Designing a minibinder against ribosomal protein bS16c

A tyrosine on a strand is the landmark of this site on the eukaryotic small ribosomal subunit protein bS16c. Around it lie a proline-bearing loop and a helix rich in polar side chains.

Target sequence: MIKLRLKKYGRKGQPCYRIVAMDSRTKRDGRSLEELGFYNPMTDETHLKIKPIITWLKQGAQPSETVTNIFTKAKIFDQL

Starting minibinder, 79 residues: DDGDKKTLAKIVKIIQKLMLKEGLTKKQAKKFKKRAKKLSKKKRRKVVRFARKNMKRLIKQGKSFALIIQILAIMEEPD

Computed backbone of the complex, before any changes:
């Protein structure tokens, strides 16, 4: 099962999140299949690679609750 | 831990209101509450600490969505 989830990046106290596609059987430290964008909570900046995201979703990838909320605000699901 | 549960309940009510204000759905707000109730003691304490330190400031700065996302990210961390 492929999941779309956040991976935490950035310095201590300055978190940045990447949105990634990962196999659910892969450990947390494991390699992601594709990077799909980022969210920076300090600037409230969201950047999403729309076409790859739509492709993964159409293939049945399951976004985490956090990614689902990001996608809802960005109206990603309206483009399915 | 009982104090953290009580504090978390207050945090959840605030976050649910902010989720609706930010354009998220009632279903998403309900799912957030359900997940918050199932948190481990460790995660519950981490959420409470984060909220005590940051929630009022982030809300005052107009960064309610950043607050929501960071709390959800803590809740989704492995135990």
């Amino acid at each position: 099962m492929i999941k779309l989830r956040l991976k935490k990046y950035g310095r201590k106290g300055q978190p940045c999140y990447r949105i990634v596609a990962m196999d659910s059987r892969t450990k947390r430290d494991g390699r992601s299949l594709e990077e799909l964008g980022f969210y920076n909570p300090m600037t409230d900046e969201t950047h999403l690679k729309i076409k790859p995201i739509i492709t993964w979703l159409k293939q049945g990838a399951q976004p985490s609750e956090t990614v689902t909320n990001i996608f809802t605000k960005a109206k990603i699901f309206d483009q399915l | 831990d009982d104090g953290d549960k009580k504090t978390l309940a207050k945090i959840v009510k605030i976050i649910q209101k902010l989720m609706l204000k930010e354009g998220l759905t009632k279903k998403q707000a309900k799912k957030f509450k359900k997940r918050a109730k199932k948190l481990s003691k460790k995660k519950r304490r981490k959420v409470v600490r984060f909220a005590r330190k940051n929630m009022k400031r982030l809300i005052k700065q107009g960064k309610s969505f950043a607050l929501i996302i960071q709390i959800l990210a803590i809740m989704e961390e492995p135990d």

Every structure and binding effect here is predicted by computer, not measured.

At the start, the binder's fourth helix lies across that tyrosine, target Y39, and meets the target helix at E65, T66, N69 and I70. The binder's first two helices and the loop between them also reach that helix. Each trial makes mutations in the best binder so far, called the incumbent.

Problem: Binder loop residue L24 rests on target N69 and T72, and binder F32 in helix 2 has a backbone hydrogen bond with target E65. Binder E76 in helix 4 hydrogen-bonds to target S64, T66 and the backbone of E65 and T66. Is L24A/F32D/E76L predicted to give the target a stronger partner?

Solution: No, a far weaker one is predicted, with no reliable bound pose. Leucine cannot make glutamate's side-chain hydrogen bonds, alanine offers less packing surface, and aspartate replaces a hydrophobic ring with a charge. Any of these could be responsible.

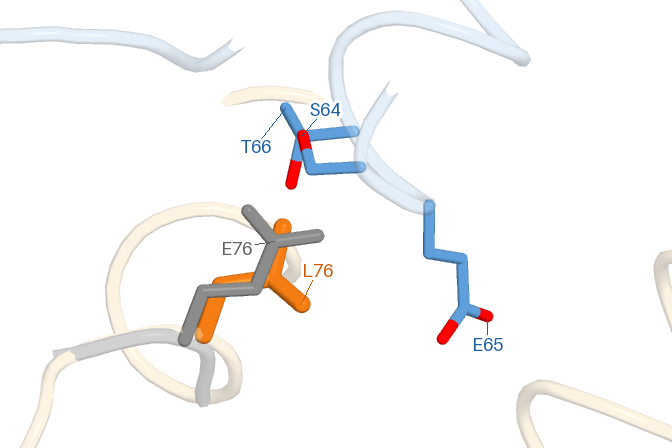
E76L laid onto the earlier design's pose by target S64, E65 and T66, with the old side chain gray, the new one orange and target residues blue. The close-ups each come from a single predicted structure, whose polar contacts are dashed; a bond that most other predictions lack is treated as absent in the text.

Problem: Binder F65 in helix 4 lies against target Y39, I70 and K73, while binder L24 covers target N69 and T72. Judge L24E/F65G: does computed binding drop?

Solution: Yes, predicted binding drops sharply, and the binder cannot be placed with confidence. Glycine removes the ring and tends to loosen helices, while glutamate puts a charge at a packing position; both plausibly hurt.

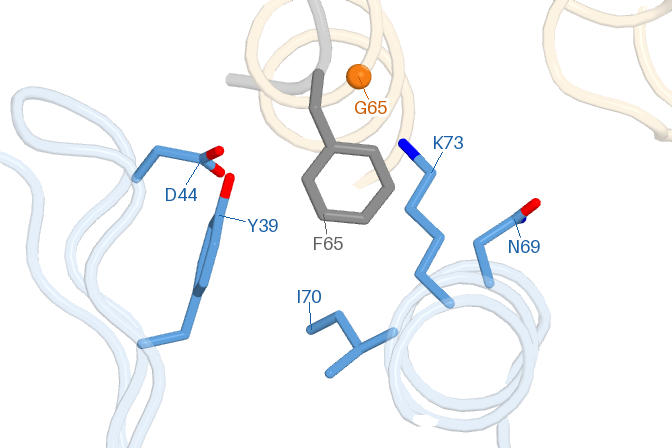
F65G beside target Y39, I70 and K73.

Problem: Binder K31 in helix 2 leans on target E65. Is L24F/K31A, which trims this lysine and enlarges the leucine on target N69 and T72, likely to hurt the interaction?

Solution: Yes, it is predicted to hurt badly, and no convincing complex emerges. Phenylalanine is still hydrophobic but may have an unsuitable shape, although losing the lysine could also matter.

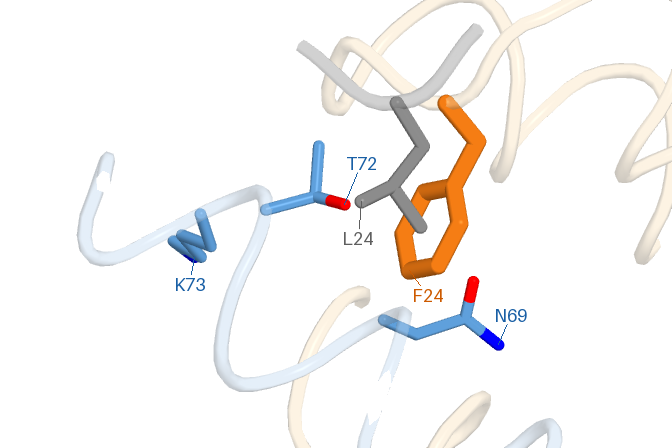
L24F beside target N69, T72 and K73.

Problem: L24S/F65E makes two hydrophobic binder residues polar, one on target N69 and T72, the other on target Y39, I70 and K73. Would one anticipate poorer predicted binding than the incumbent's?

Solution: Yes, much weaker binding is predicted, without a dependable pose. Burying a carboxylate against tyrosine and isoleucine is probably costly, even with a lysine nearby, and serine replaces little of leucine's bulk.

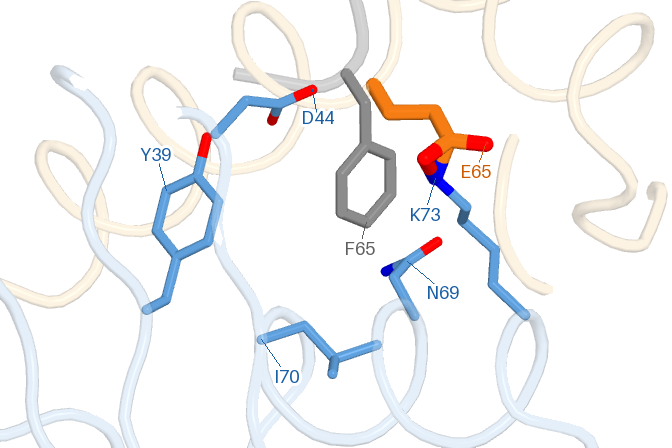
F65E with target Y39, D44, I70 and K73.

Problem: Binder Q28 in helix 2 hydrogen-bonds to target N69 and T72, and binder F65 sits on the patch around target Y39. Is Q28M/F65V beneficial, detrimental or neutral?

Solution: Strongly detrimental in the prediction, which leaves the pose unresolved. Methionine lacks glutamine's amide, and valine is smaller than phenylalanine and less suited to a helix, so both bonding and packing may suffer.

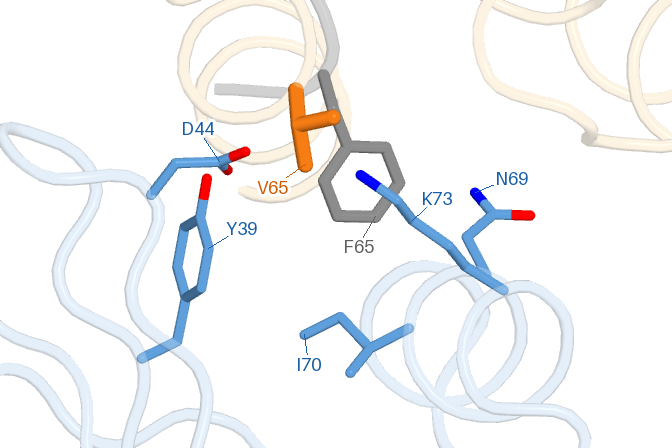
F65V facing target Y39, I70 and K73.

Problem: Binder E22 in helix 1 forms a salt bridge with target K73, which binder F65 also touches. Is E22N/F65M expected to increase affinity?

Solution: No, a decrease is expected, and the placement is again uncertain. Asparagine cannot form the salt bridge. The loss is milder than in earlier trials, perhaps because methionine retains some hydrophobic bulk, but the accompanying mutations differ too.

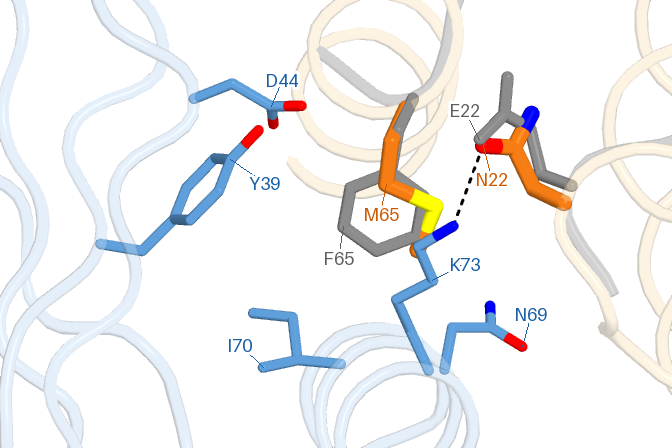
F65M and E22N near target Y39, I70 and K73.

Problem: Binder Q70 in helix 4 rests on target P41, and binder F65 on target Y39, I70 and K73. Could you check whether F65W/Q70W is expected to make a stronger partner?

Solution: No, the predicted partner is about equivalent, so the incumbent stays. Binder W65 keeps the old contacts and adds target N69, while binder W70 spreads over target P15, P41 and M42. Large rings seem to fit here, yet the wider contact brings no evident gain.

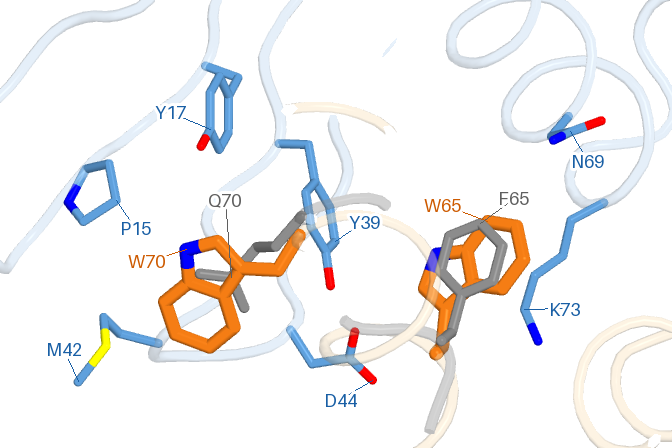
F65W and Q70W among target P15, Y39, M42, N69 and K73.

Problem: Binder K31 touches target E65, binder L58 in helix 3 has no steady target contact, and binder P78 in the tail touches target R28. Judge K31S/L58Y/P78D: does computed binding drop?

Solution: No, predicted binding climbs, and this variant becomes the incumbent. Binder S31 hydrogen-bonds to target E65, while binder Y58 and D78 only graze target M42 and R28, respectively. Binder E76 gains a backbone hydrogen bond with target R28. The new polar contacts may help, but no single mutation can be credited.

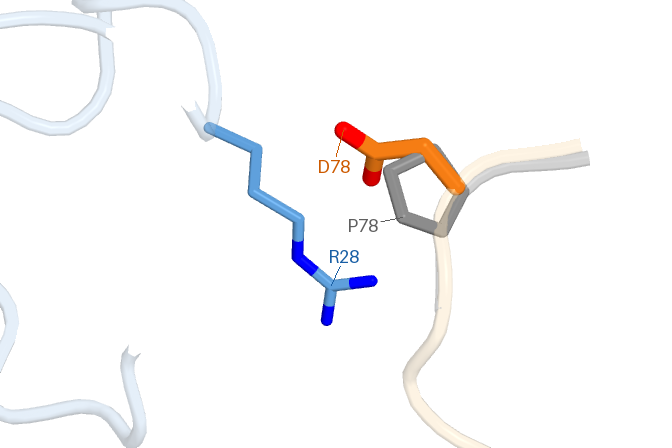
P78D next to target R28.

Problem: In helix 4, binder A73 touches target Y17, and binder F65 meets target Y39, I70 and K73. Could you tell me whether F65Y/A73P is likely to hurt?

Solution: Yes, the modelled interaction suffers greatly. Binder Y65 no longer touches target I70, and binder P73 meets target T66 instead of Y17. Binder Q70 picks up target Y17, but binder E76 loses its bonds to target S64 and R28. Proline probably distorts the helix, and the added hydroxyl may also fit poorly.

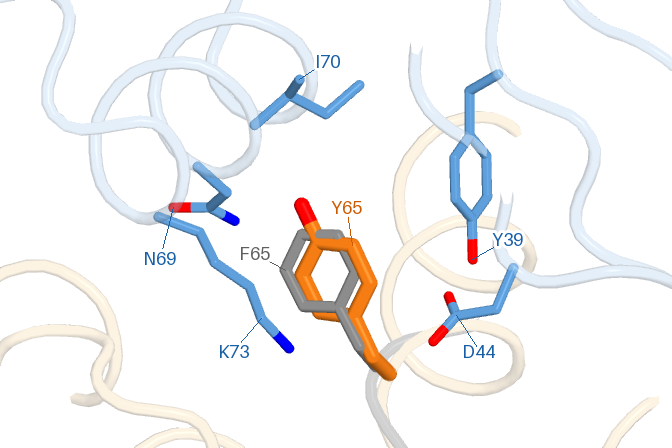
F65Y alongside target Y39, I70 and K73.

Problem: Binder Q28 hydrogen-bonds to target N69 and T72, whereas binder R52 in helix 3 makes no lasting target contact. Would Q28N/R52L be expected to bind the target less well than the incumbent?

Solution: No, better binding is predicted, and both mutations are carried forward. Binder N28 simply rests on target N69, binder L52 stays off the interface, and binder L24 now reaches target K73. Hydrogen bonds are lost, including that between binder E76 and target R28, so the contacts do not readily explain the gain.

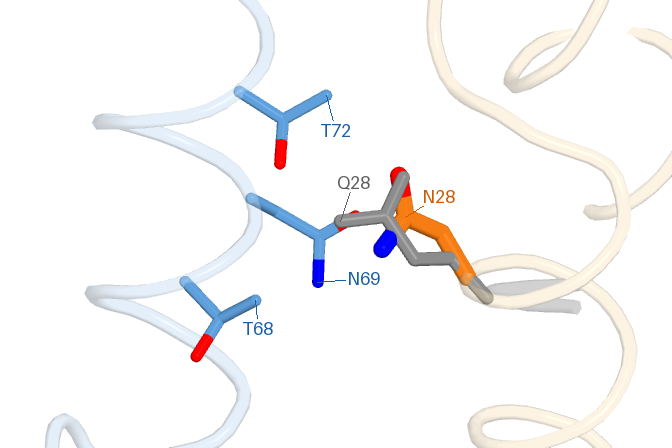
Q28N near target T68, N69 and T72.

Problem: In helix 4, binder I69 nestles against target Y39, T66 and I70, and binder L72 against target E65, T66 and N69. Which label fits I69F/L72H: beneficial, detrimental or neutral?

Solution: Detrimental, by a wide computed margin. Binder F69 adds target L6, Y17 and P41, and binder H72 hydrogen-bonds to target N69 but leaves E65. Meanwhile binder L24 loses target K73, and binder N28 loses target N69. The bulkier rings may wedge these neighbours away from the target helix.

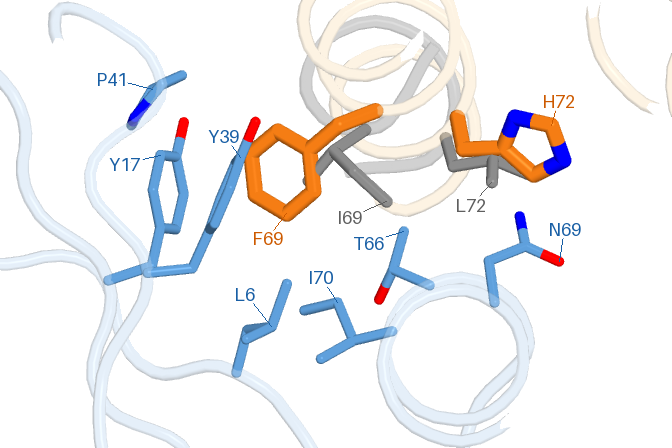
I69F and L72H among target L6, Y17, Y39, T66 and N69.

Problem: Binder A66 in helix 4 touches target P41 and has a backbone hydrogen bond with target Y39; binder L72 lies along the target helix. Is A66K/L72N expected to raise affinity?

Solution: No, a large decrease is expected. Binder K66 bonds to the backbone of target P41, but binder N72 retains only target T66. Binder L24, N28 and K63 also lose contacts. Reduced packing at binder position 72 or crowding at 66 could explain it.

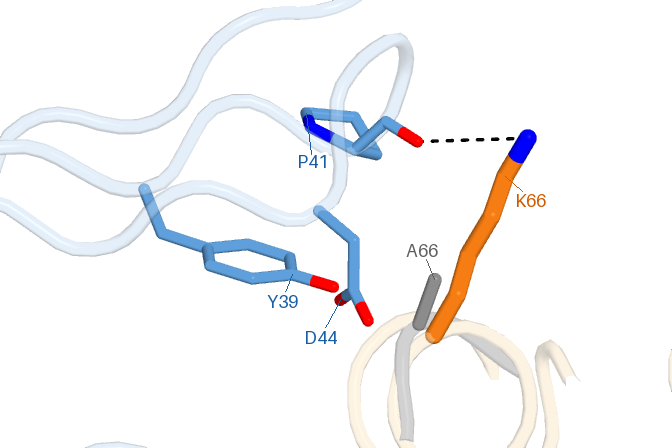
A66K beside target Y39, P41 and D44.

Problem: Binder loop residue K63 hydrogen-bonds to the backbone of target M42, and binder Q70 touches target P41. Is K63Y/Q70Y predicted to offer the target a stronger partner?

Solution: No, a weaker one is predicted. Binder Y70 bonds to the backbone of target P15 and covers P15, Y17 and P41, and binder E77 gains a salt bridge with target K8. Binder Y63, however, merely brushes target P41 and M42. Losing the lysine's hydrogen bond may outweigh the additions.

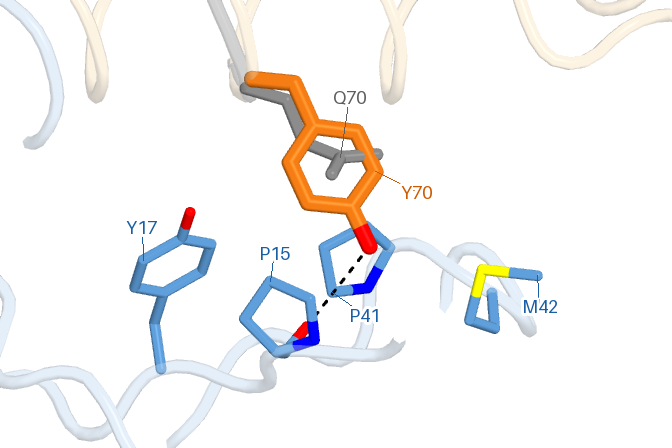
Q70Y with target P15, Y17, P41 and M42.

Problem: Binder L24 spans target N69, T72 and K73, binder K63 holds the target M42 backbone, and binder A66 sits by target Y39 and P41. Judge L24Q/K63F/A66F: does predicted binding drop?

Solution: Yes, computed binding drops steeply, leaving no trustworthy pose. Possible causes are a polar group replacing leucine, a lost hydrogen-bond donor, and a ring forced into alanine's space.

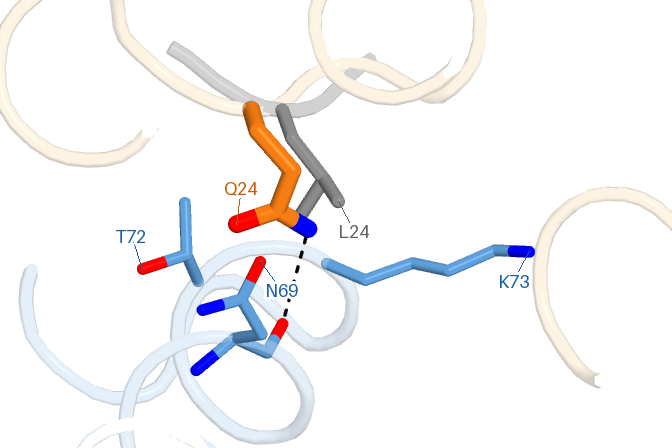
L24Q facing target N69, T72 and K73.

Problem: In helix 1, binder M19 skims target N69, and binder E22 holds target K73 by a salt bridge and a backbone hydrogen bond. Binder A66 adjoins target Y39 and P41. Is M19F/E22P/A66E likely to hurt the interaction?

Solution: Yes, severe harm is predicted, and the bound arrangement is unclear. Proline removes the charge and may disrupt helix 1, while binder E66 may be crowded, or repelled by target D44. The part played by M19F is unknown.

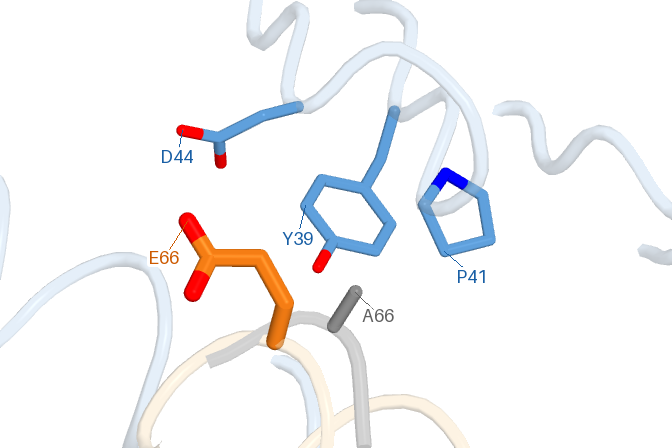
A66E near target Y39, P41 and D44.

Problem: Binder K30 in helix 2 has no steady target contact. Binder E76 bonds to target S64, T66 and the backbone of E65 and T66, but sits close to the negative charge of target E65. Would one anticipate poorer predicted binding from K30R/E76D?

Solution: No, better binding is expected, and the variant becomes the incumbent. Binder D76 keeps the hydrogen bonds without the close approach of like charges, and binder L72 and A73 gain backbone hydrogen bonds with target T66. The shorter acid probably caps the start of the target helix more neatly. Binder R30 stays off the interface, though a contribution from it cannot be excluded.

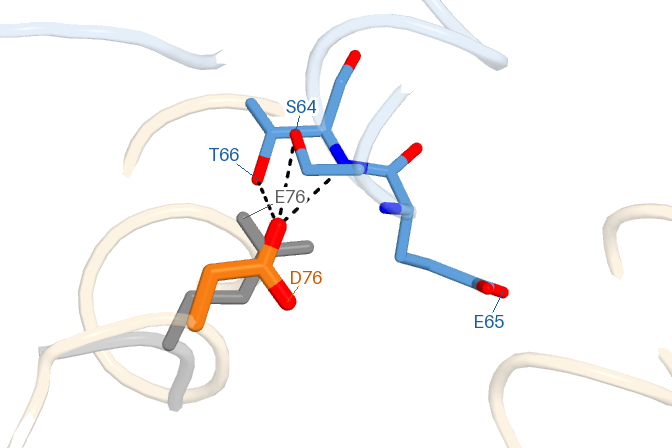
E76D beside target S64, E65 and T66.

The best design overall carries Q28N/K30R/K31S/R52L/L58Y/E76D/P78D and is predicted to bind far better than the start. Its interface is modelled with confidence and includes a salt bridge from binder D78 to target R5.

Final sequence: DDGDKKTLAKIVKIIQKLMLKEGLTKKNARSFKKRAKKLSKKKRRKVVRFALKNMKRYIKQGKSFALIIQILAIMDEDD

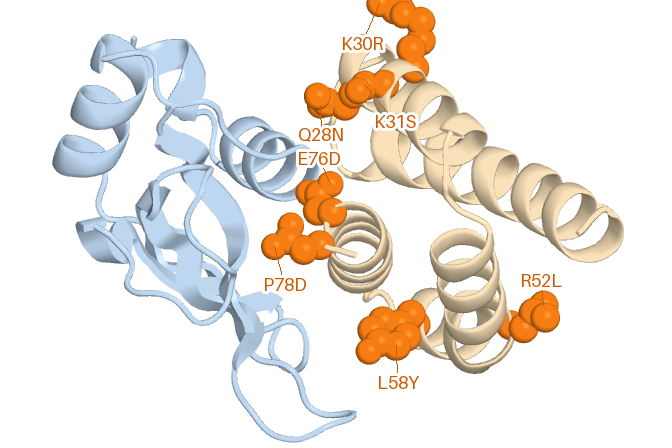
The final complex, with the target pale blue, the binder pale orange and side chains that differ from the start as orange spheres.

What does this target want from a binder? The predictions favor a hydrophobic centre: binder F65 and I69 on target Y39 and I70, with binder L24 and L72 along the target helix and a small A66 against target P41. Tryptophans at binder positions 65 and 70 are tolerated together, without benefit.

Around that centre, they favor a short acid at binder position 76 for target S64 through T66, binder S31 and R35 for target E65, and binder N28 beside target N69. Binder E22 and D78 supply acids for target K73 and R5, and binder K63 supplies a donor for the target M42 backbone.

Because the mutations come in groups, the warnings are inferences. The predictions favor keeping leucine at binder position 24 and avoiding small or charged residues at 65, large ones at 66, extra bulk at 69, polar replacements at 72, aromatic rings at 63, and proline within the contacting helices.